# Editing a helical minibinder against a thioredoxin domain-containing protein

A phenylalanine stands out at this site on a thioredoxin domain-containing protein from Actinomycetes. Its loop runs through a proline into a short helical stretch, beside a longer helix. An 84-residue minibinder lies across this surface on its second and third helices.

Target: MTDPERHVYGRPDAPVTVLEFGDLECPYCRATAPVLRELVDTSDGRVRLVWRHFPLFEVHPYALAAALAAEAAGAHGKFWEMHDELLSHQDRLADQDLRAAALALGLDPDEVAGDGAQGYAPGISDDYTAGIELGVRGTPTLFVDGVRFHGKPTLERLREAVAVVA

Starting binder: QSREERLEEMREFFKEFFKEFLEEFREEGKKLSPKEKHLFIMLFFDRLYREFQRKFGDSPESIYFFREFLRRFFRELDYEDFFV

Here is the predicted structure of the unmutated complex.
Amino acid sequence: MTDPERHVYGRPDAPVTVLEFGDLECPYCRATAPVLRELVDTSDGRVRLVWRHFPLFEVHPYALAAALAAEAAGAHGKFWEMHDELLSHQDRLADQDLRAAALALGLDPDEVAGDGAQGYAPGISDDYTAGIELGVRGTPTLFVDGVRFHGKPTLERLREAVAVVA
Amino acid sequence: QSREERLEEMREFFKEFFKEFLEEFREEGKKLSPKEKHLFIMLFFDRLYREFQRKFGDSPESIYFFREFLRRFFRELDYEDFFV
Repeated sequence: MTDPERHVYGRPDAPVTVLEFGDLECPYCRATAPVLRELVDTSDGRVRLVWRHFPLFEVHPYALAAALAAEAAGAHGKFWEMHDELLSHQDRLADQDLRAAALALGLDPDEVAGDGAQGYAPGISDDYTAGIELGVRGTPTLFVDGVRFHGKPTLERLREAVAVVA
Repeated sequence: QSREERLEEMREFFKEFFKEFLEEFREEGKKLSPKEKHLFIMLFFDRLYREFQRKFGDSPESIYFFREFLRRFFRELDYEDFFV
């Protein structure tokens, strides 16, 4: 059974959870990532970020491979490092690029990309089906303590949503 | 190798993978739960992506053709709950 909270940024016991369903090939996820990072970093331990994969297979042919690479990195304690690297270079998500990212992080490229990464697919499938059940239809989709966040995810708006549920 | 020959190779590549997938999916996939079907499709797609990229690269034309094939592929599977 895949842990739905296996990818947490911030204190695991923070009272407020921002849950993101995201796609590493999605340009909106790239734009949102630094905002979410700042939200957590400036929350004095009150907010944590949880990432769940929602690869948009029809429009993003590299999203699954990127998610597999991030899962493999996560098995070695480097999920967020790989997440950030791949979001920052969305024009470099080909197999050879994922292998280069693995090497840059001190990881075995044969475990991060290709056949060696396929064993991580079940967790991504679990994330995706959970997203569908919650009505996720695009990325990023954010929930603040289970309440769907609507509109542009600016730092101000996210702080307001956090304050409401706290 | 001419552009026309390359495009024909791409079509043949997808025809072979699609044929193999449909044969396997009709034998095994019909017996699977929705989550198992998603995993089955994801593993097939991961292999397809890697093999296509290895053979044809990631030029804009290759990516366009890959995306158009994916749209046809998922429409023919009638897996609306799988897609956004």

Nothing here is measured: the structures are computed, and each outcome reflects a prediction model's judgement of the interface. Edited residues are the binder's, and the partners they touch are the target's. Each mutant is built on and compared with the working design, the best so far.

## p.Leu43Phe/p.Arg47Lys/p.Gln53Leu/p.Asp58Glu

Leu43 packs against target Gln118 with a backbone hydrogen bond, and Arg47 grazes it. Gln53 meets Ala94 and the Asp95 backbone, while binder Asp58 brushes Tyr62 and Ala94. Predicted affinity falls sharply. The model cannot place this mutant reliably, leaving the cause open.

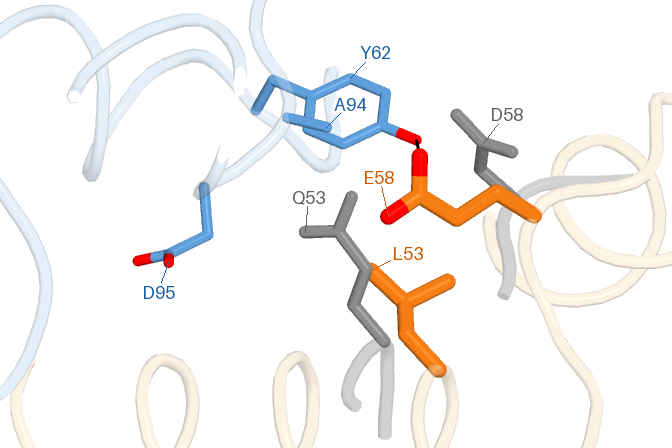
Binder p.Asp58Glu/p.Gln53Leu near target Tyr62, Ala94 and Asp95, with old side chains gray, new ones orange and target residues blue. These views use one predicted model apiece and draw its polar contacts as dashes; the text counts only contacts that most of the models share.

## p.Asp58Asn/p.Ile63Leu/p.Phe74Tyr/p.Val84Trp

Binder Asp58 is peripheral, Ile63 rests on target Tyr62, Phe74 covers Phe57 and Glu58, and Val84 has no stable partner. Predicted affinity decreases. Trp84 reaches Thr129 and Ile132 and the others keep their partners, so the contacts do not explain the loss.

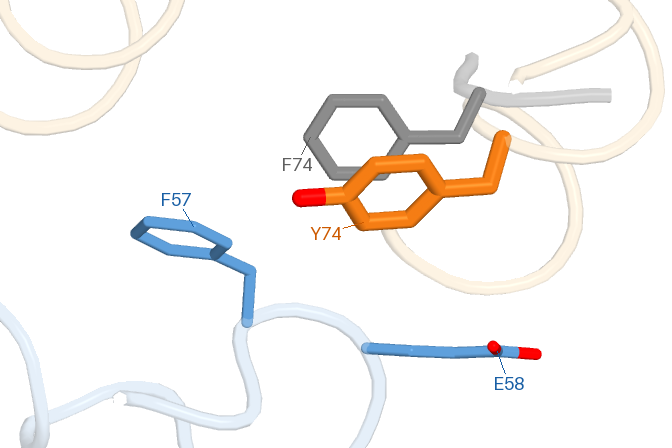
Binder p.Phe74Tyr beside target Phe57 and Glu58.

## p.Asp46Tyr/p.Tyr49Phe/p.Ile63Asn/p.Phe66Tyr

Asp46 lies against target Leu68 and hydrogen-bonds to Gln118. Tyr49 touches Pro61, Tyr62, Ala65 and the Leu93 backbone; Ile63 touches Tyr62, and Phe66 Pro61. The modelled interface improves, and this becomes the working design.

Tyr46 spreads over Leu64, Ala65, Leu68, Gly114 and Gln118, hydrogen-bonding to the Gly114 backbone. A ring plausibly suits this largely nonpolar patch better than a carboxylate. Asn63 also gains a hydrogen bond to Tyr62, however, so credit cannot be assigned. Phe49 loses the Leu93 bond, and Tyr66 stays on Pro61.

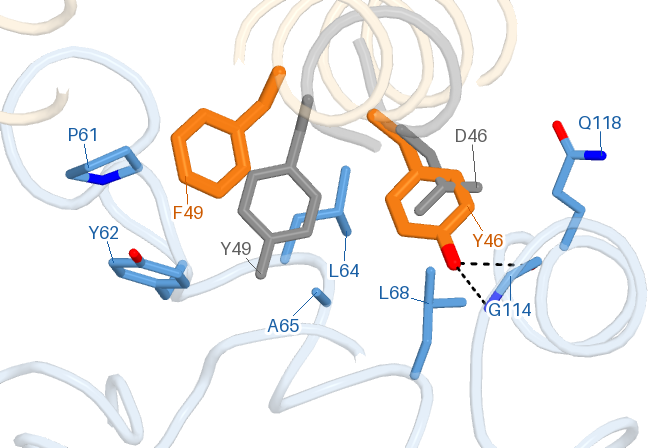
Binder p.Asp46Tyr/p.Tyr49Phe among target Pro61, Tyr62, Leu64, Ala65, Leu68, Gly114 and Gln118.

## p.Phe49Leu/p.Arg67Leu

Phe49 covers target Pro61 and Tyr62. Arg67 touches Pro61, bonds to the Val59 backbone and forms a salt bridge with target Glu25. Predicted affinity rises, and both edits are carried forward.

Both leucines sit on Pro61, Leu67 also on Val59, and binder Arg71 now hydrogen-bonds to the backbone of target Glu58. Nonpolar packing here may be worth more than the lost salt bridge.

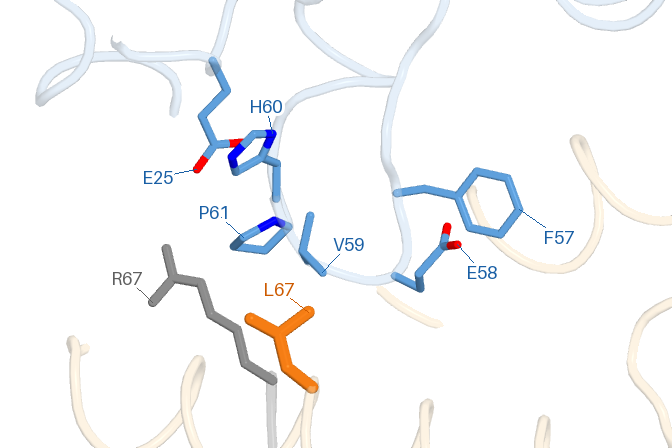
Binder p.Arg67Leu with target Glu25 and the Phe57 to Pro61 loop.

## p.Leu49Ile/p.Gln53Asn/p.Leu67Tyr/p.Tyr79His

Leu49 and Leu67 share target Pro61, Gln53 now hydrogen-bonds to Tyr62, and Tyr79 skims Glu58 and Tyr128. The modelled interface deteriorates markedly. Ile49 and Asn53 scarcely reach their partners, Tyr67 keeps only Val59, His79 disengages, and binder Arg71 loses its bond. A looser hold on the loop is the likely cost.

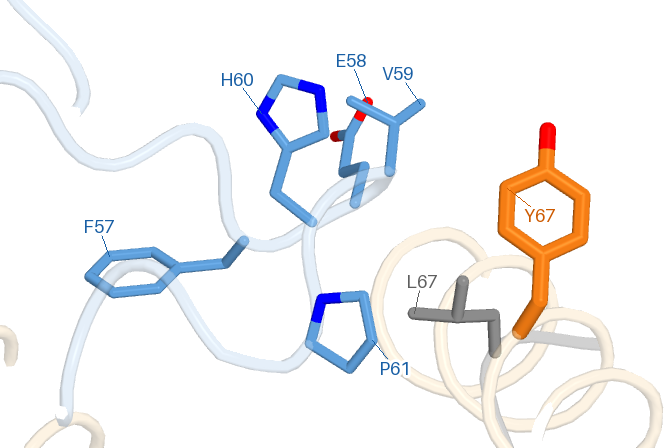
Binder p.Leu67Tyr against target residues Phe57 to Pro61.

## p.Leu39Tyr/p.Tyr46Asn/p.Asn63Phe

Leu39 sits on target Ala121, Pro122 and Ser125, Tyr46 fills the Leu68 patch, and Asn63 bonds to Tyr62. Predicted affinity falls steeply, and no dependable arrangement emerges. Losing the ring at 46 could contribute, as could crowding at 39.

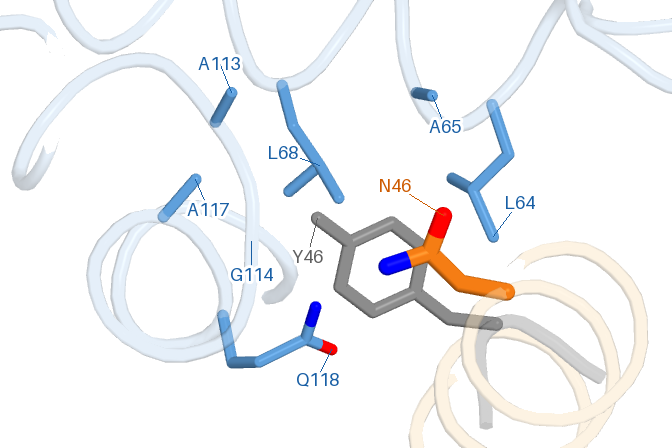
Binder p.Tyr46Asn facing target Leu64, Ala65, Leu68, Gly114 and Gln118.

## p.Arg50Ile/p.Asn63His/p.Leu70Met

Arg50 lies on target Gly114 and pairs with Asp115, Asn63 meets Pro61 and Tyr62, and Leu70 grazes Phe57 and Glu58. Predicted affinity is essentially unchanged, so the working design stays. Ile50 packs against both former partners, His63 preserves the Tyr62 hydrogen bond, and Met70 remains marginal. The Asp115 salt bridge seems dispensable, though a new one between binder Lys35 and target Asp126 may compensate.

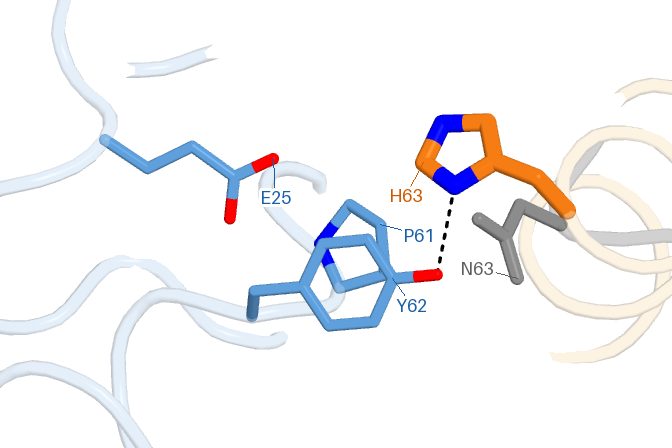
Binder p.Asn63His with target Glu25, Pro61 and Tyr62.

## p.Leu43Phe/p.Phe45Met/p.Asn63Asp

Leu43 contacts target Gln118 and Ala121, Phe45 contacts Phe57, and Asn63 bonds to Tyr62. Predicted affinity decreases. All these contacts survive, so the reason is unclear; partly burying Asp63's charge against Pro61 is one possibility.

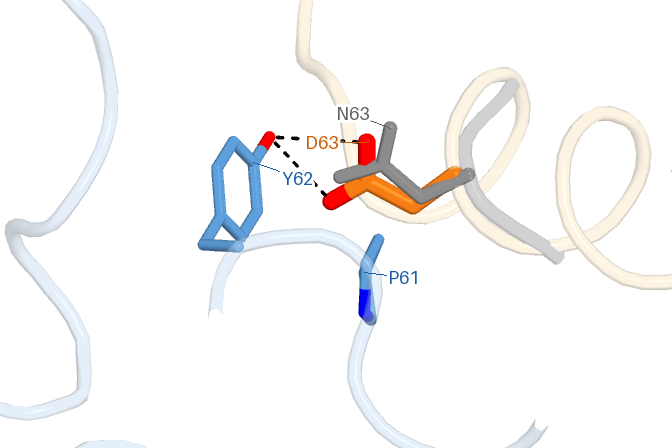
Binder p.Asn63Asp beside target Pro61 and Tyr62.

## p.His38Tyr/p.Asn63Trp

His38 hydrogen-bonds to target Ser125 and touches Tyr128 and Thr129, while Asn63 bonds to Tyr62. There is a large fall in predicted affinity. Tyr38 shifts onto Tyr128 and Ile132, and Trp63 covers Pro61 and Tyr62. Neither keeps its hydrogen bond, nor does binder Arg71, suggesting that bulk cannot replace these polar contacts.

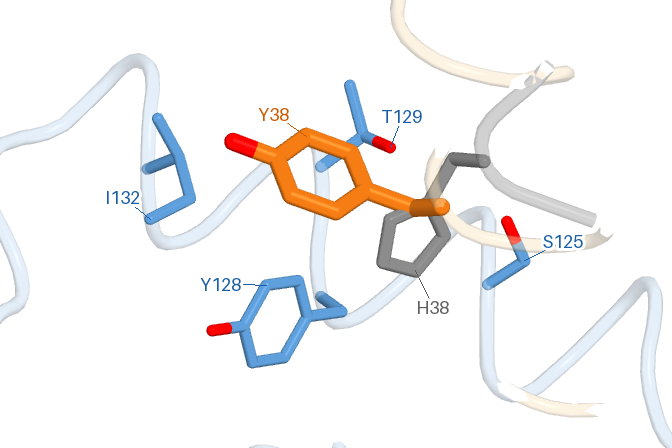
Binder p.His38Tyr with target Ser125, Tyr128, Thr129 and Ile132.

## p.Tyr46Trp/p.Arg50Pro

Tyr46 and Arg50 both meet target Gly114, the arginine also pairing with Asp115. The modelled interface deteriorates badly. Trp46 gives up Ala65 and the backbone hydrogen bond, and Pro50 has no lasting contact. Proline probably also strains the second helix, so tryptophan cannot be judged separately.

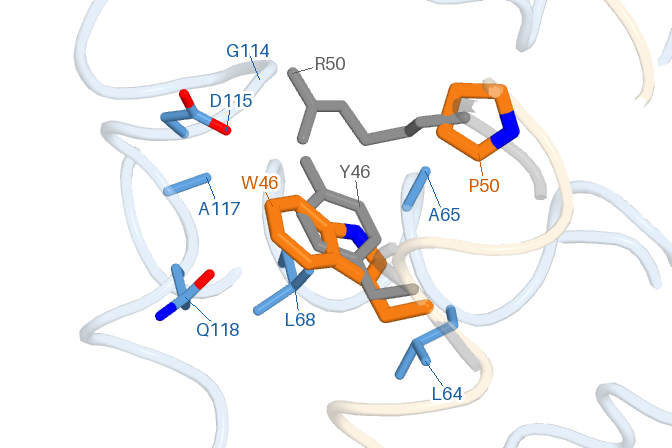
Binder p.Tyr46Trp/p.Arg50Pro near target Leu64, Ala65, Leu68, Gly114, Asp115 and Gln118.

## p.Lys35Arg/p.Leu39Phe/p.Gln53Leu/p.Tyr79Glu

Lys35 and Tyr79 only skim the target, whereas Leu39 packs at Ala121 and Pro122 and Gln53 bonds to Tyr62. Predicted affinity decreases drastically, leaving the binder's position uncertain. An aromatic at 39 is again suspect, though Leu53 also cannot make glutamine's hydrogen bond.

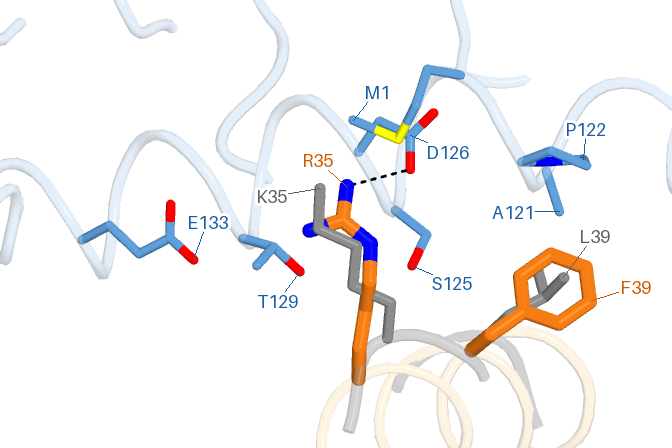
Binder p.Leu39Phe/p.Lys35Arg near target Ala121, Pro122, Ser125, Asp126 and Thr129.

## p.Leu39Asn/p.Asp58Phe/p.Arg71Leu/p.Phe83Ile

Leu39 packs on the long target helix, and Arg71 bonds to the target Glu58 backbone. Binder Asp58 brushes Tyr62 and Ala94, and Phe83 brushes Phe57. Again predicted affinity falls heavily, without a credible docked structure. A polar amide at 39 and a side chain unable to hydrogen-bond at 71 are both plausible causes.

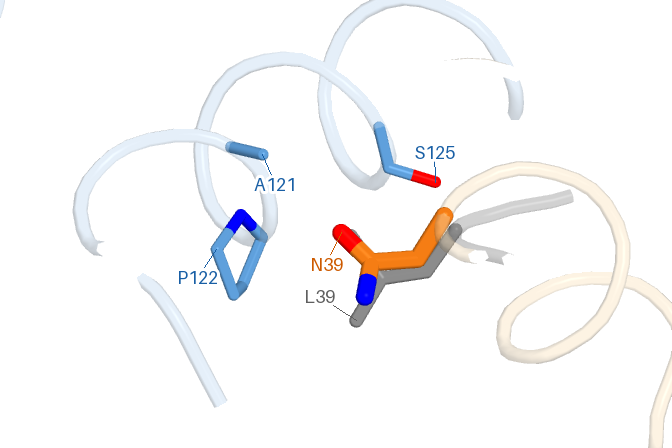
Binder p.Leu39Asn facing target Ala121, Pro122 and Ser125.

## p.Leu43Arg/p.Asp58Glu

Leu43 rests on target Gln118 and Ala121; binder Asp58 hardly reaches Tyr62. The modelled interface deteriorates severely. Arg43 makes only glancing contact, and the binder's new Glu58 hydrogen-bonds to Tyr62 while binder Gln53 loses that bond. Leucine's packing is probably lost for a mere exchange of polar partners.

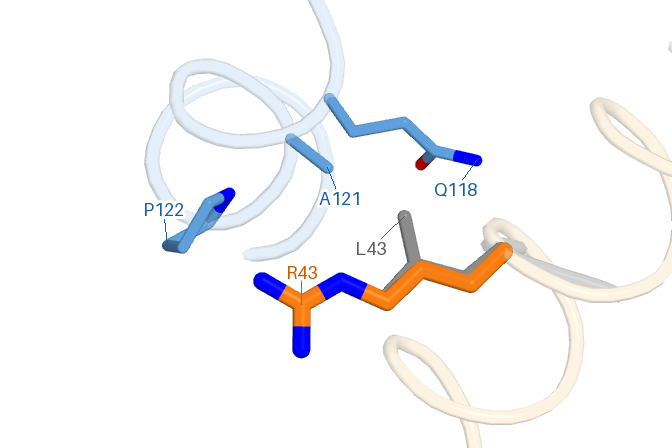
Binder p.Leu43Arg with target Gln118, Ala121 and Pro122.

## p.Leu70His/p.Arg71Leu

Leu70 lightly touches target Phe57 and Glu58, and Arg71 bonds to the latter's backbone. Predicted affinity falls a long way. His70 finds Pro61 and the Phe57 backbone, and Leu71 settles on Val59, which binder Leu67 leaves. The new contacts apparently cannot make up for the disturbed grip on the loop.

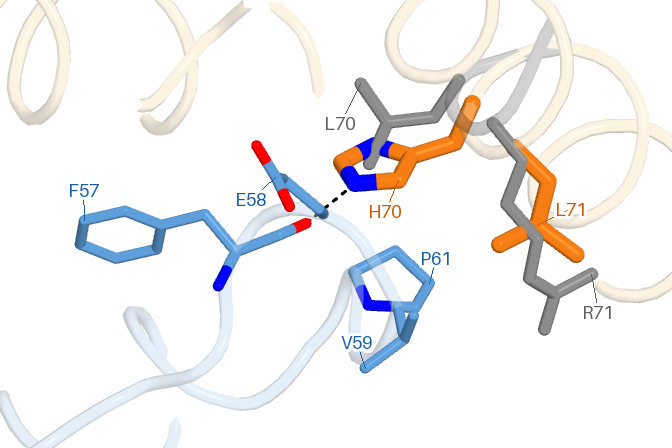
Binder p.Leu70His/p.Arg71Leu with target Phe57, Glu58, Val59 and Pro61, the old binder laid onto the new pose.

## p.Leu39Ile/p.Arg50Met/p.Leu70Pro/p.Arg71Leu

Leu39 covers target Ala121, Pro122 and Ser125, and Arg50 pairs with Asp115. Leu70 grazes the loop to which Arg71 bonds. The decrease in predicted affinity is large. Ile39 loses Ala121, Met50 keeps only Gly114, Pro70 detaches, and Leu71 touches Glu58 without bonding. Proline may distort the third helix as well.

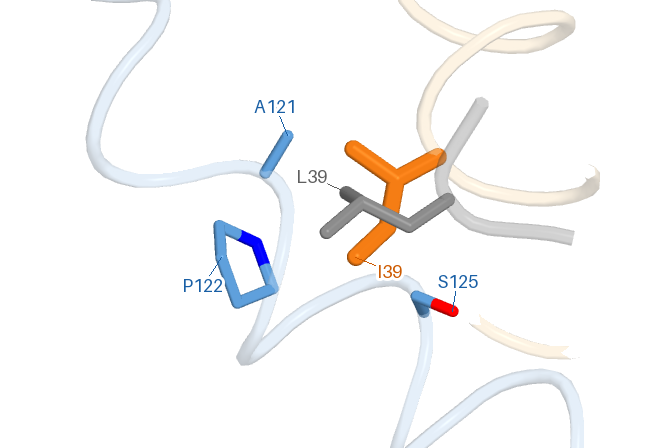
Binder p.Leu39Ile against target Ala121, Pro122 and Ser125.

## p.His38Arg/p.Phe45Val/p.Arg47Gln

His38 bonds to target Ser125 beside Tyr128 and Thr129, Phe45 packs against Phe57, and Arg47 has no regular partner. Predicted affinity increases, making this the working design.

Arg38 lies along Tyr128 and hydrogen-bonds to Thr129, a natural use of a long chain with a polar tip. Val45 hardly touches Phe57, and Gln47 stays free. Binder Lys35 pairs with Asp126 and binder Val84 reaches Phe54, so the gain may partly reflect resettling.

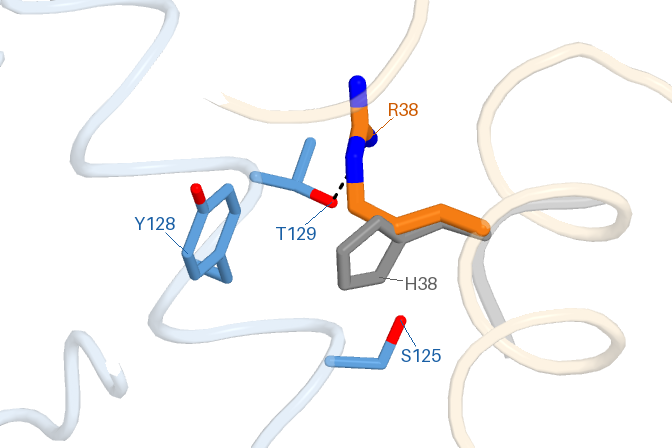
Binder p.His38Arg with target Ser125, Tyr128 and Thr129.

## p.Asp58His/p.Arg71Val/p.Arg75Lys

Binder Asp58 skirts Tyr62, Ala94 and Gln96, Arg71 packs and bonds at target Glu58, and Arg75 has no consistent contact. Predicted affinity falls sharply, and the docking becomes unreliable. Valine cannot supply arginine's hydrogen bond, a likely factor, although every mutant altered at binder position 58 has also lost ground.

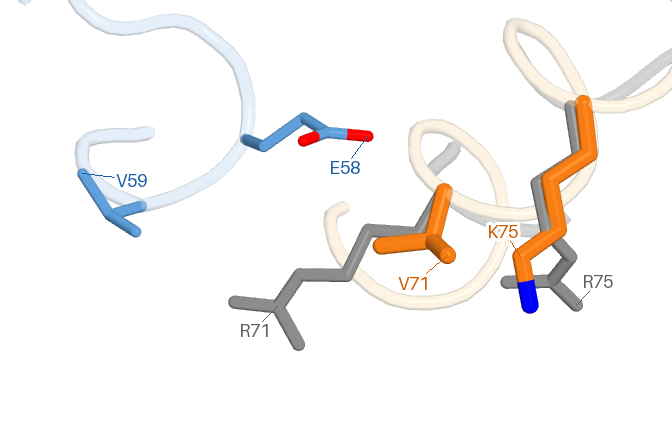
Binder p.Arg71Val/p.Arg75Lys near target Glu58 and Val59, the variant laid onto the earlier design's pose.

## p.Arg50Val/p.Phe74Tyr/p.Tyr79Val/p.Val84Phe

Arg50 pairs with target Asp115, and Phe74 and Tyr79 pack against target Glu58. Val84 touches Phe54 and Arg137, with a backbone hydrogen bond to Tyr128. The modelled interface deteriorates. Tyr74 adds Phe57, but Val50 barely reaches the target, and Val79 and Phe84 let go. Losing the tail's contacts probably contributes.

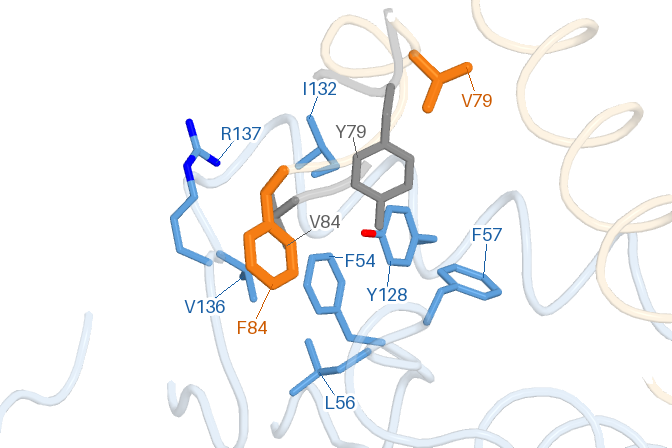
Binder p.Val84Phe/p.Tyr79Val near target Phe54, Phe57, Tyr128 and Arg137.

## The resulting design and what the target wants

The best design carries p.His38Arg/p.Phe45Val/p.Asp46Tyr/p.Arg47Gln/p.Tyr49Leu/p.Ile63Asn/p.Phe66Tyr/p.Arg67Leu. Its interface is confidently modelled, with predicted affinity far above the start.

Final binder: QSREERLEEMREFFKEFFKEFLEEFREEGKKLSPKEKRLFIMLFVYQLLREFQRKFGDSPESNYFYLEFLRRFFRELDYEDFFV

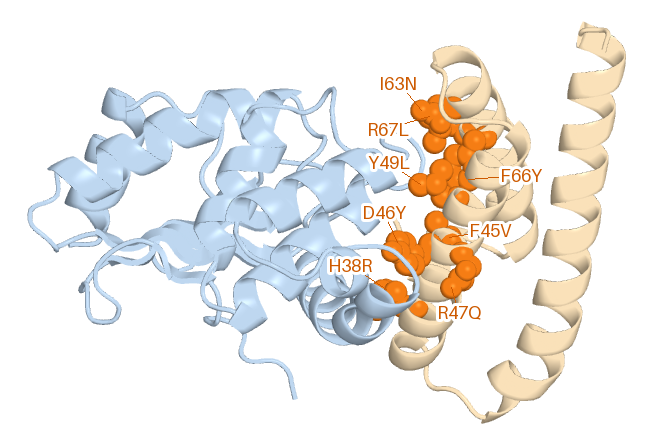
The final complex, target pale blue and binder pale orange, with side chains that differ from the start as orange spheres.

Since edits always came in groups, single-position preferences remain inferences. On the binder's second helix, the predictions favor Tyr46 over the target's Leu68 patch, leucines at 39 and 43 against Ala121, and Arg38 reaching Thr129. Binder Met42, never varied, sits between target Phe57 and the long helix.

Around target Pro61 they favor binder Leu49, Tyr66 and Leu67, edged by hydrogen bonds: Gln53 and a modest, neutral polar side chain at 63 to target Tyr62, and Arg71 to the target Glu58 backbone. Extra salt bridges are no guarantee, since binder Lys35 pairs with target Asp126 in gains and losses alike.

The predictions argue against replacing binder Leu39, Leu43, Asp58 or Arg71, placing large aromatics at 63 or 84, and putting proline into either binding helix.